# Nanobody variants against the diol dehydratase small subunit

Target, the bacterial diol dehydratase small subunit: MLRLGGRDQIELNFSRAAEMTKVSDKRLLEMYNALRPYRSSKQELLDIASELDGLGAPICANFVREAAENYERRKKLKGDN

Starting nanobody, numbered sequentially along the chain: QVQLVESGGGLVQAGDSLTLSCAASGRTSDIVYMGWFRQHPGKEREFVASISATGRVIYYADSVKGRFTISRDDVKNMVYLQMNSLKPEDTAVYYCAAKESWLGALDPEKYDYWGQGTQVTVSS

This is the structural model for those sequences.
């Protein structure tokens, strides 16, 4: 089912925040650094998402996957600048 | 503050198999990848294989795909390289390496810790 606007995103943001308590600060900082535009390749982001799944953070993992797709479309991956 | 010790190297014949082991000790909780690199005489270290801490992400160099298998034992903090169908071209010093960052799993410059190496010699 396609997700609708603000309510679904707000609930997803709260659930992602709860997952973040399961992941060390070092890993979270690395996740956000890797999500900076022009920082990572698509495959690097997909690999990080797979590691987040393995750490028990599937909502964070899907967030990273969506960013990887968006960055590919918008030419914001490593090497696109 | 992470020590890596390789073992299992030696002299074998072409076509033989060999298992390399890497024991990690010290502050290992921040390791997110461990891998194997090798150095042929007179050449730079080259990537062989890597495995993520969760075991979910594995890479192999094209030259070893289908012959080598990397695996890990989290309880023992061990990483293994099963090398099958060995060729004289596989002769090298093999190094275990570990890193604390997600990016650059194939890049030797991104690995933080290195073992002292174990010699593998494959005679024809």
């Amino acid at each position: 089912m396609l997700r609708l606007g603000g309510r679904d995103q707000i609930e997803l943001n709260f659930s992602r925040a709860a997952e973040m308590t399961k992941v060390s600060d070092k890993r979270l900082l690395e996740m956000y650094n890797a999500l900076r535009p022009y920082r990572s390749s698509k495959q690097e982001l997909l690999d990080i998402a797979s590691e987040l799944d393995g750490l028990g953070a599937p909502i964070c993992a899907n967030f990273v996957r969506e960013a990887a797709e968006n960055y590919e479309r918008r030419k914001k991956l490593k090497g696109d600048n | 503050q992470v020590q890596l010790v390789e073992s299992g190297g030696g002299l074998v014949q072409a076509g033989d198999s060999l298992t390399l082991s890497c024991a990690a000790s010290g502050r290992t909780s921040d390791i997110v990848y461990m891998g194997w690199f090798r150095q042929h005489p007179g050449k730079e270290r080259e990537f062989v294989a890597s495995i993520s801490a969760t075991g979910r992400v594995i890479y192999y160099a094209d030259s070893v795909k289908g012959r080598f298998t990397i695996s890990r034992d989290d309880v023992k903090n061990m990483v293994y390289l099963q090398m099958n169908s060995l060729k004289p071209e596989d002769t090298a010093v093999y190094y275990c390496a570990a890193k604390e960052s997600w990016l650059g799993a194939l890049d030797p410059e991104k690995y933080d810790y290195w073992g002292q190496g174990t010699q593998v010699t494959v005679s024809s």

All structures and binding outcomes described here were computed, and none was measured.

## CDR2 and its surroundings

Variant 1 changed binder Tyr33 to Pro and Ser52 to Phe, and was strongly disfavored relative to the starting design, the initial baseline. In CDR2, Ser52 had donated a hydrogen bond to target Glu51, whereas Phe, lacking a hydroxyl, only rested against it. In CDR1, Pro33 gave up a faint contact with target Asp47. The lost hydrogen bond was a plausible cause, but the two replacements could not be separated.

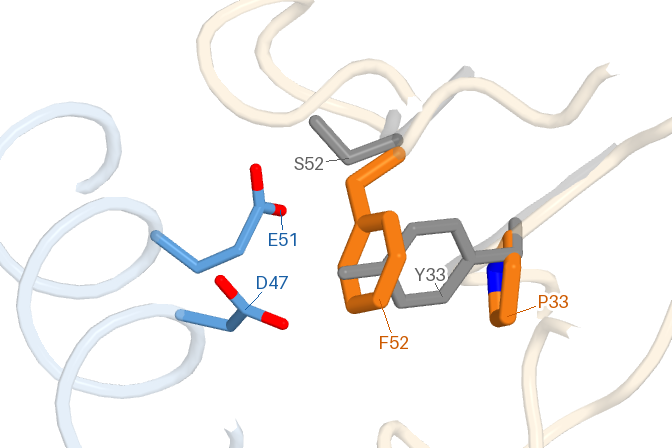
Ser52 to Phe and Tyr33 to Pro near target Asp47 and Glu51, with old side chains in gray, new ones in orange and target residues in blue. In every panel, a dashed line is a polar contact in that particular model; the description keeps to bonds found in a majority of the models.

Variant 2, binder Arg56 to His, came out ahead in the prediction and became the baseline. Arg had lain against target Asp53 and Gly54 without forming a salt bridge. His kept both contacts, reached target Ser50 and hydrogen-bonded to its backbone. Nearby, binder Ala53 gained a backbone hydrogen bond to target Glu51, and Thr54 met target Leu55, although binder Ser52 and Val57 lost some packing against Glu51. The compact ring probably fitted this helix surface better than a long, flexible chain.

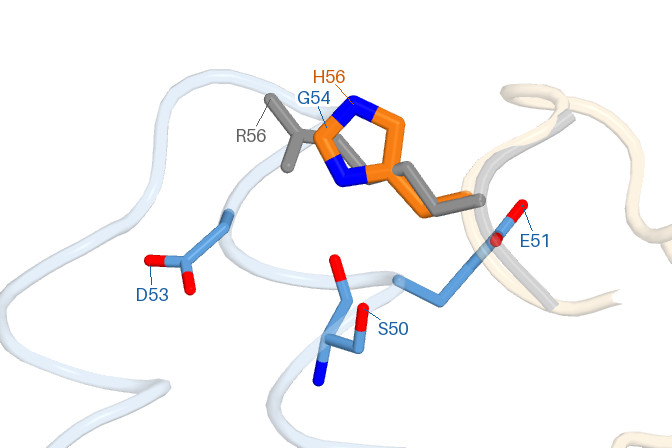
Arg56 to His beside target Ser50, Glu51, Asp53 and Gly54.

Variant 3 combined binder Ser52 to Gly with Thr54 to Asn, for a large predicted loss. Thr54 had bonded to target Glu51 through both backbone and side chain while touching Gly54 and Leu55. Asn bonded to target Ser50 instead, and binder His56 lost its hold on that residue. Gly52 only grazed target Glu51, and the salt bridge from binder Asp30 to target Lys26 also disappeared.

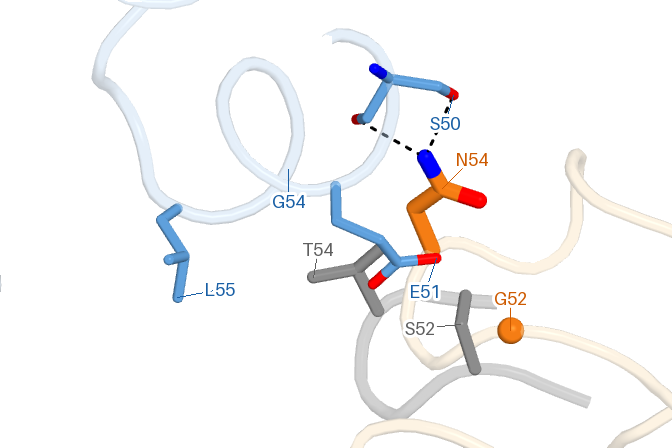
Thr54 to Asn and Ser52 to Gly, with target Ser50, Glu51, Gly54 and Leu55.

Variant 4 carried binder Thr54 to Asn alone, and predicted binding was much weaker. Asn retained one hydrogen bond to target Glu51 but none of the threonine's packing, and the backbone bonds from binder positions 53 and 54 were lost. Polarity alone was apparently insufficient, since threonine also supplies a methyl group on a short, branched side chain. This replacement could have accounted for the preceding loss without Gly52.

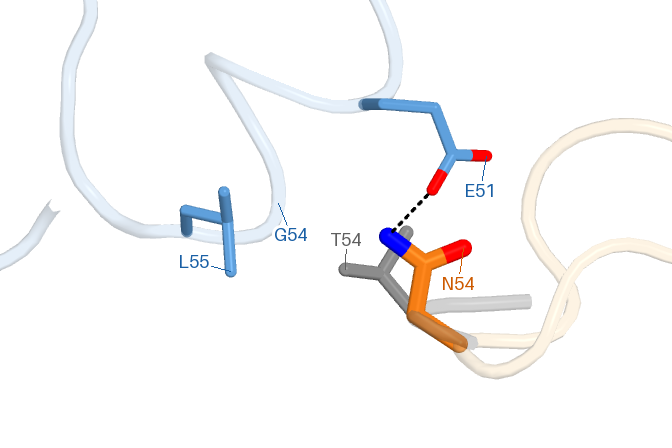
Thr54 to Asn near target Glu51, Gly54 and Leu55.

In variant 5, binder Val57 to Gly and Tyr59 to Ala were together strongly disfavored by the calculation. Both original side chains had touched target Asp47, and the tyrosine had hydrogen-bonded to it. Shortening them removed these contacts. Gly57 formed a backbone bond to target Glu51, but binder Ala53 and Thr54 lost theirs, suggesting that the loop had become less well seated.

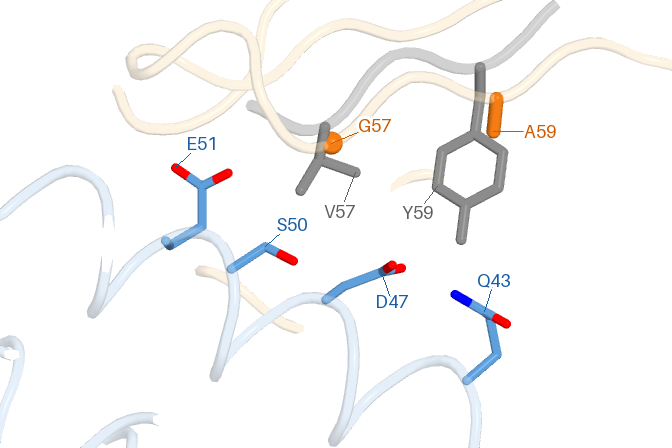
Val57 to Gly and Tyr59 to Ala, with target Gln43, Asp47, Ser50 and Glu51.

## CDR3 and the flank of CDR2

Variant 6, binder Trp102 to Leu, was predicted to be highly deleterious. The CDR3 tryptophan had lain among target Arg27, Glu30, Met31, Ile48, Glu51 and Leu52, bridging two helices, with a backbone hydrogen bond to Glu30. With Leu, the nanobody could not be placed reliably. A smaller aliphatic side chain presumably could not cover this partly hydrophobic patch as the broad indole had.

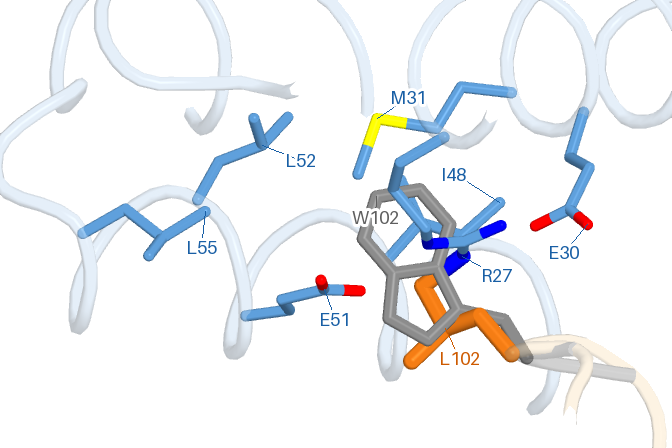
Trp102 to Leu among target Arg27, Glu30, Met31, Ile48, Glu51, Leu52 and Leu55.

Variant 7 changed binder His56 to Arg and Val57 to His, and fell far behind in the prediction. The baseline contacts of these residues with target Ser50, Asp53, Gly54 and Asp47 gave way to an uncertain binding mode. Arg56 had been compatible with the starting complex, so the bulkier His57 may have contributed, although it was not tested alone.

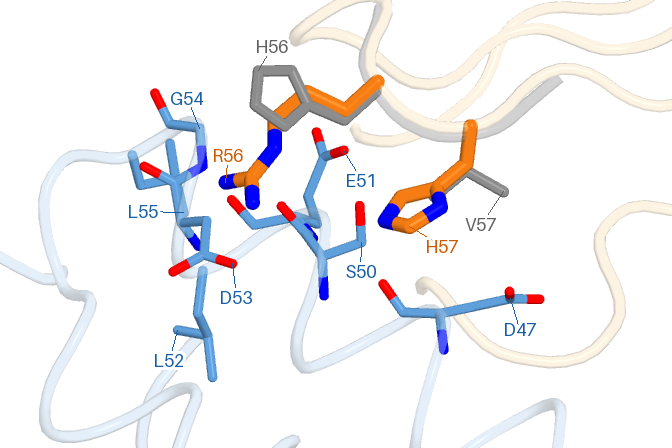
His56 to Arg and Val57 to His, overlaid on the earlier pose near target Asp47 and Ser50 through Leu55.

Variant 8 paired binder Tyr59 to Arg with Leu103 to Lys, gave a predicted gain and became the baseline. Leu103 in CDR3 had touched only target Glu44. Lys kept that contact, extended to target Ala34 and Ser40, and hydrogen-bonded to Ser40 and the Arg39 backbone. Arg59 exchanged the tyrosine's hydrogen bond for a salt bridge to target Asp47 and also touched Gln43. Both positive charges suited this acidic region, and either could have contributed.

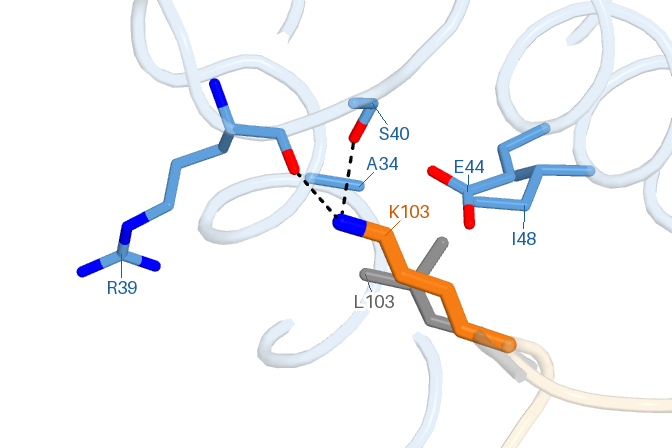
Leu103 to Lys beside target Ala34, Arg39, Ser40, Glu44 and Ile48.

## CDR1 and neighboring CDR2 positions

Variant 9 introduced binder Val32 to Thr and Val57 to Met, with a large predicted loss. The more polar Thr32 did not maintain the valine's contact with target Arg27. Met57 lay against target Arg65 instead of Asp47, and the backbone bonds from binder Ala53 and Thr54 to target Glu51 were lost. CDR2 thus appeared displaced, though neither replacement could be blamed individually.

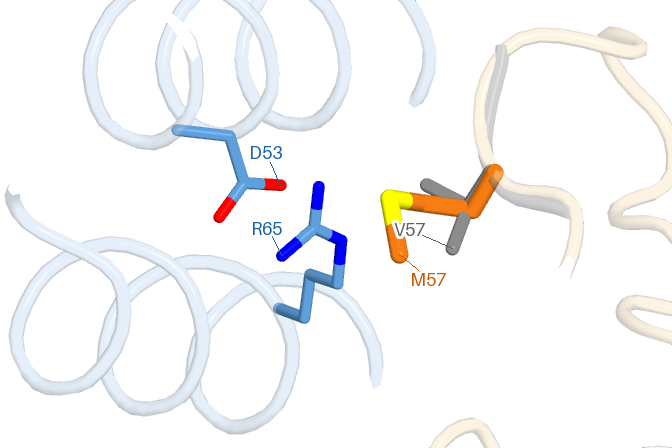
Val57 to Met near target Asp53 and Arg65, with the old binder overlaid on the new pose.

Variant 10, binder Val32 to Ile, was disfavored by the calculation. Ile touched target Arg27 just as Val had. Binder Trp102 gained a hydrogen bond to the Arg27 backbone, while Lys103 lost packing against target Ser40. The extra carbon may have nudged CDR3, but these small changes did not clearly explain the result.

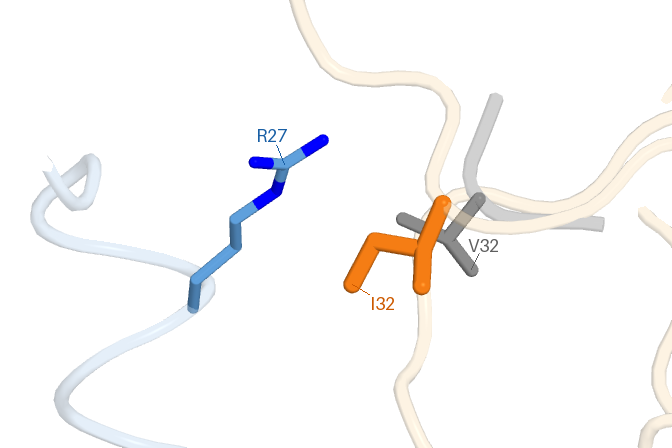
Val32 to Ile next to target Arg27.

With binder Tyr33 to Asn, variant 11 came out behind in the prediction. Tyr had only brushed target Asp47, and Asn made no persistent contact. So small a difference explained little, and the ring may instead have supported the binder's own loops.

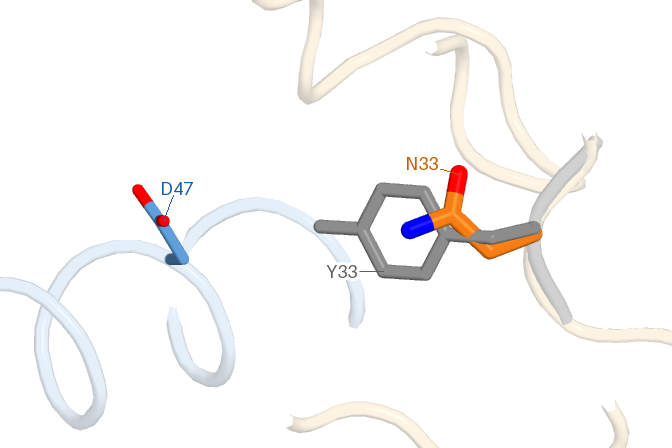
Tyr33 to Asn near target Asp47.

Variant 12 changed binder Ser52 to Tyr, and predicted binding was far weaker. The serine had hydrogen-bonded to target Glu51, whereas the tyrosine variant yielded no dependable complex. Tyr also has a hydroxyl, but carries it at the end of a large ring. Together with Phe in variant 1, this suggested that the position had little room.

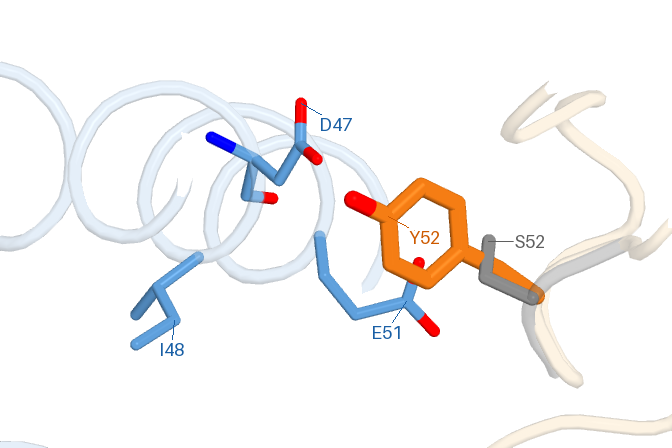
Ser52 to Tyr, overlaid on the earlier pose with target Asp47, Ile48 and Glu51.

Variant 13, binder Val32 to Ala with Arg59 to Tyr, was predicted to be beneficial and became the baseline. Ala32 only skimmed target Arg27 and Glu51, and binder Asp30 gained a backbone hydrogen bond to Arg27, perhaps because the smaller neighbor let CDR1 settle differently. The restored Tyr59 hydrogen-bonded to and lay against target Asp47, replacing the salt bridge and the Gln43 contact. The gain could not be assigned to one replacement, but it showed that a positive charge at position 59 was dispensable in this combination.

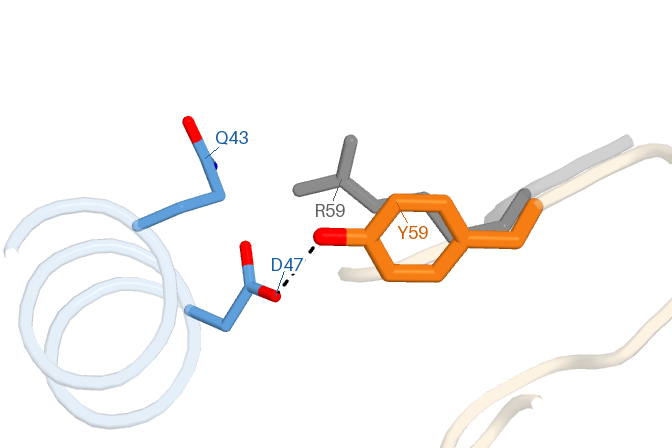
Arg59 to Tyr beside target Gln43 and Asp47.

## The CDR3 tip and the CDR2 turn

Variant 14 combined binder Ser52 to Asp with Ser101 to Arg, and was heavily disfavored. No reliable arrangement of the complex emerged. Asp would have put a negative charge where Ser52 had bonded to target Glu51. Ser101 in CDR3 had lightly touched target Arg27 and Glu30, so Arg would have added bulk and positive charge near Arg27. Repulsion at either site was possible.

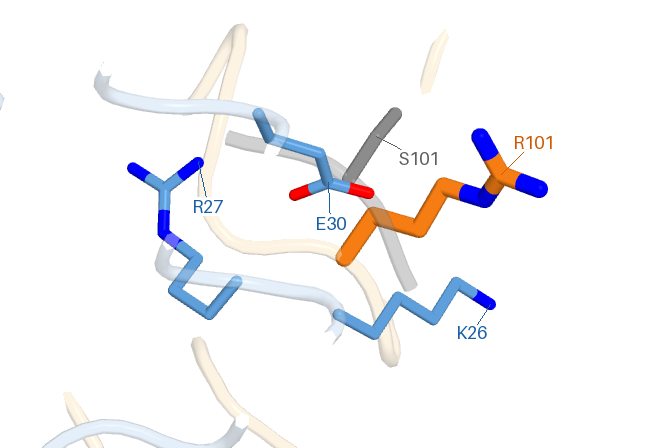
Ser101 to Arg near target Lys26, Arg27 and Glu30.

Variant 15, binder Trp102 to Phe, produced a predicted loss. Phe preserved the backbone bond to target Glu30 and the contacts with Arg27, Ile48 and Glu51, but no longer packed against Glu30, Met31 or Leu52. The loss was milder than that seen with Leu, consistent with a site that favored an aromatic ring and was filled best by the larger one.

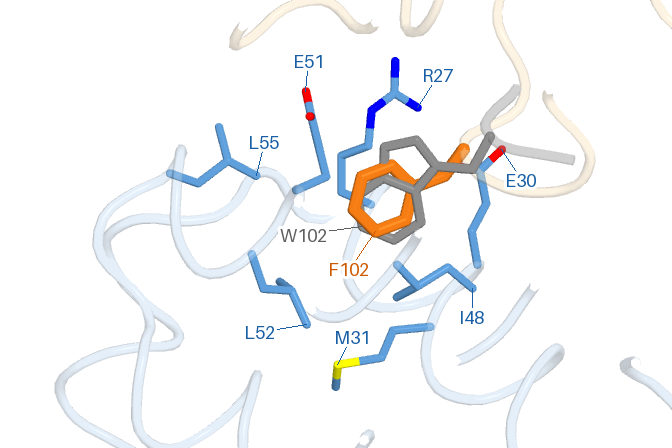
Trp102 to Phe among target Arg27, Glu30, Met31, Ile48, Glu51, Leu52 and Leu55.

In variant 16, binder Tyr33 to Phe and His56 to Leu were predicted to be strongly deleterious, and the position of the nanobody became uncertain. Leu could not have reproduced the histidine's hydrogen bond to the target Ser50 backbone. Phe removed only a hydroxyl from a residue marginally in contact with target Asp47. Position 56 was therefore the likelier cause, although this remained an inference.

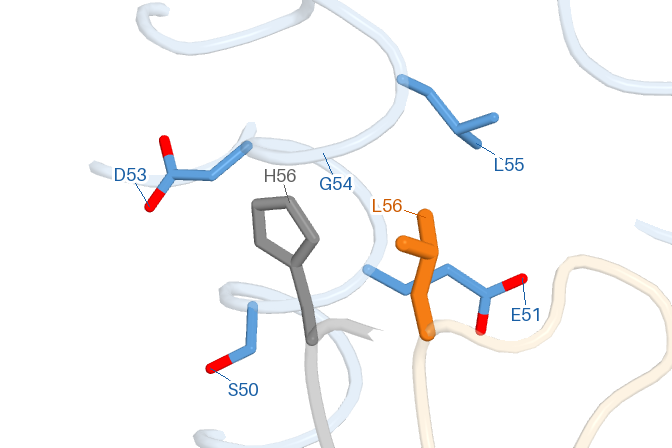
His56 to Leu with target Ser50, Glu51, Asp53, Gly54 and Leu55.

Variant 17 changed binder Ala53 to Asn and came out far behind in the prediction. Ala53 had bonded to target Glu51 through its backbone. Asn made no lasting contact, and the nanobody moved to a different position. The larger side chain may not have fitted where the backbone approached the target so closely.

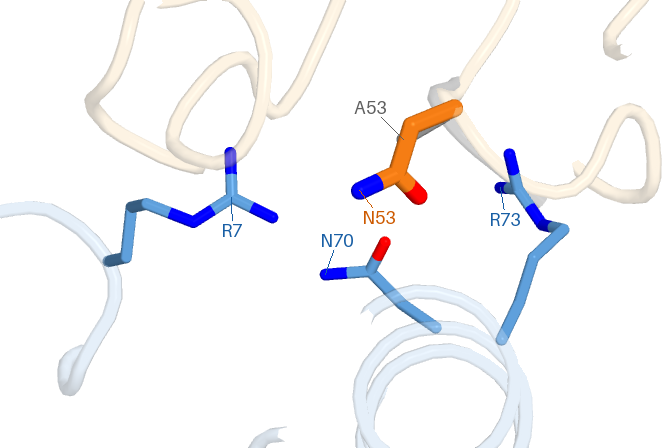
Ala53 to Asn with target Arg7, Asn70 and Arg73, the old binder overlaid on the new pose.

Variant 18, binder Ala32 to Pro with Thr54 to Ala, gave much weaker predicted binding and no trustworthy model of the complex. Ala54 lacked the hydroxyl that had bonded to target Glu51 and offered less surface to Gly54 and Leu55. Pro32 could also have constrained CDR1 beside target Arg27, and the two effects were not resolved.

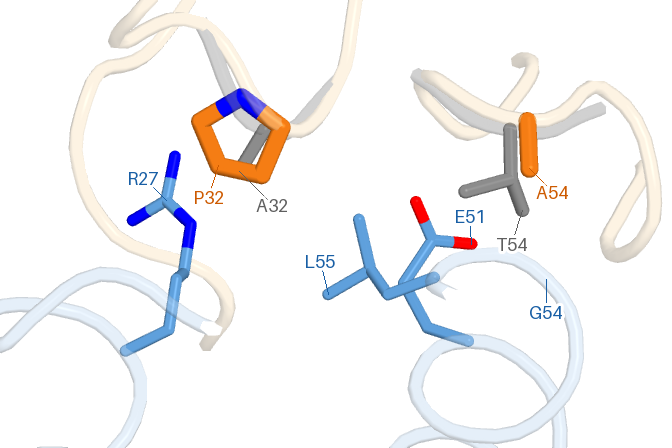
Thr54 to Ala and Ala32 to Pro, overlaid on the earlier pose with target Arg27, Glu51, Gly54 and Leu55.

For variant 19, binder Thr54 to Gly, the calculation showed a large loss. The threonine's contacts with target Glu51, Gly54 and Leu55 vanished, as did the backbone bond from binder Ala53. The nanobody relocated, with the glycine backbone bonding to target Glu69. As with Asn and Ala, the result suggested that threonine's combination of hydrogen bonding and packing held this turn in place.

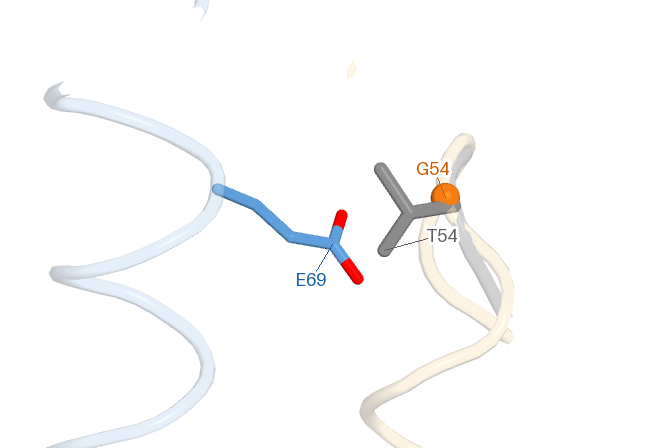
Thr54 to Gly near target Glu69, with the old binder overlaid on the new pose.

## The interface as a whole

Variant 13 was the best design overall. It differed from the starting nanobody by Val32 to Ala, Arg56 to His and Leu103 to Lys. Its interface was modelled with confidence, and its predicted binding was much stronger than at the start.

Final sequence: QVQLVESGGGLVQAGDSLTLSCAASGRTSDIAYMGWFRQHPGKEREFVASISATGHVIYYADSVKGRFTISRDDVKNMVYLQMNSLKPEDTAVYYCAAKESWKGALDPEKYDYWGQGTQVTVSS

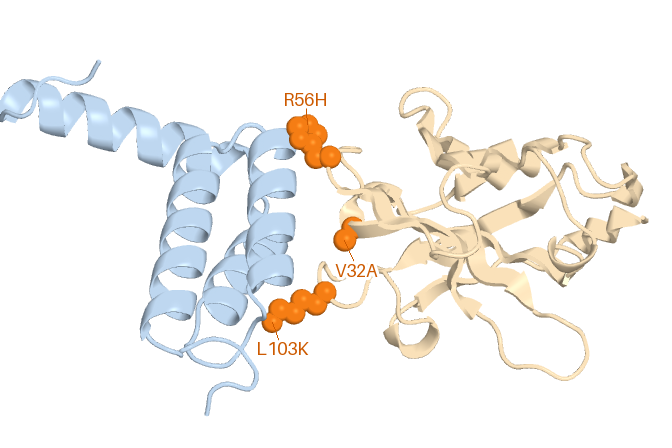
The final complex, with the target in pale blue, the binder in pale orange and side chains that differ from the start as orange spheres.

The predictions favored two main anchors. One was a large aromatic side chain, best supplied by binder Trp102, against target Met31, Ile48 and Leu52. The other was a compact CDR2 turn in which binder Ser52, Ala53 and Thr54 all hydrogen-bonded to target Glu51, with His56 bonding to the target Ser50 backbone.

Around these anchors, the favored design placed binder Val57 and Tyr59 against target Asp47. Binder Lys103 reached the target loop at Arg39 and Ser40 and formed a salt bridge with Glu44. Binder Glu100, which was never varied, paired with target Lys26, and a small Ala32 sat beside target Arg27. Ala32 and Lys103 were each introduced only alongside another replacement.

The predictions argued against bulk at binder positions 52 and 53, Ile at 32, Asn at 33, a smaller side chain at 102, and every tested replacement of Thr54. Variants that replaced Val57 or put a negative charge at position 52 were also disfavored, though always in combination with a second change.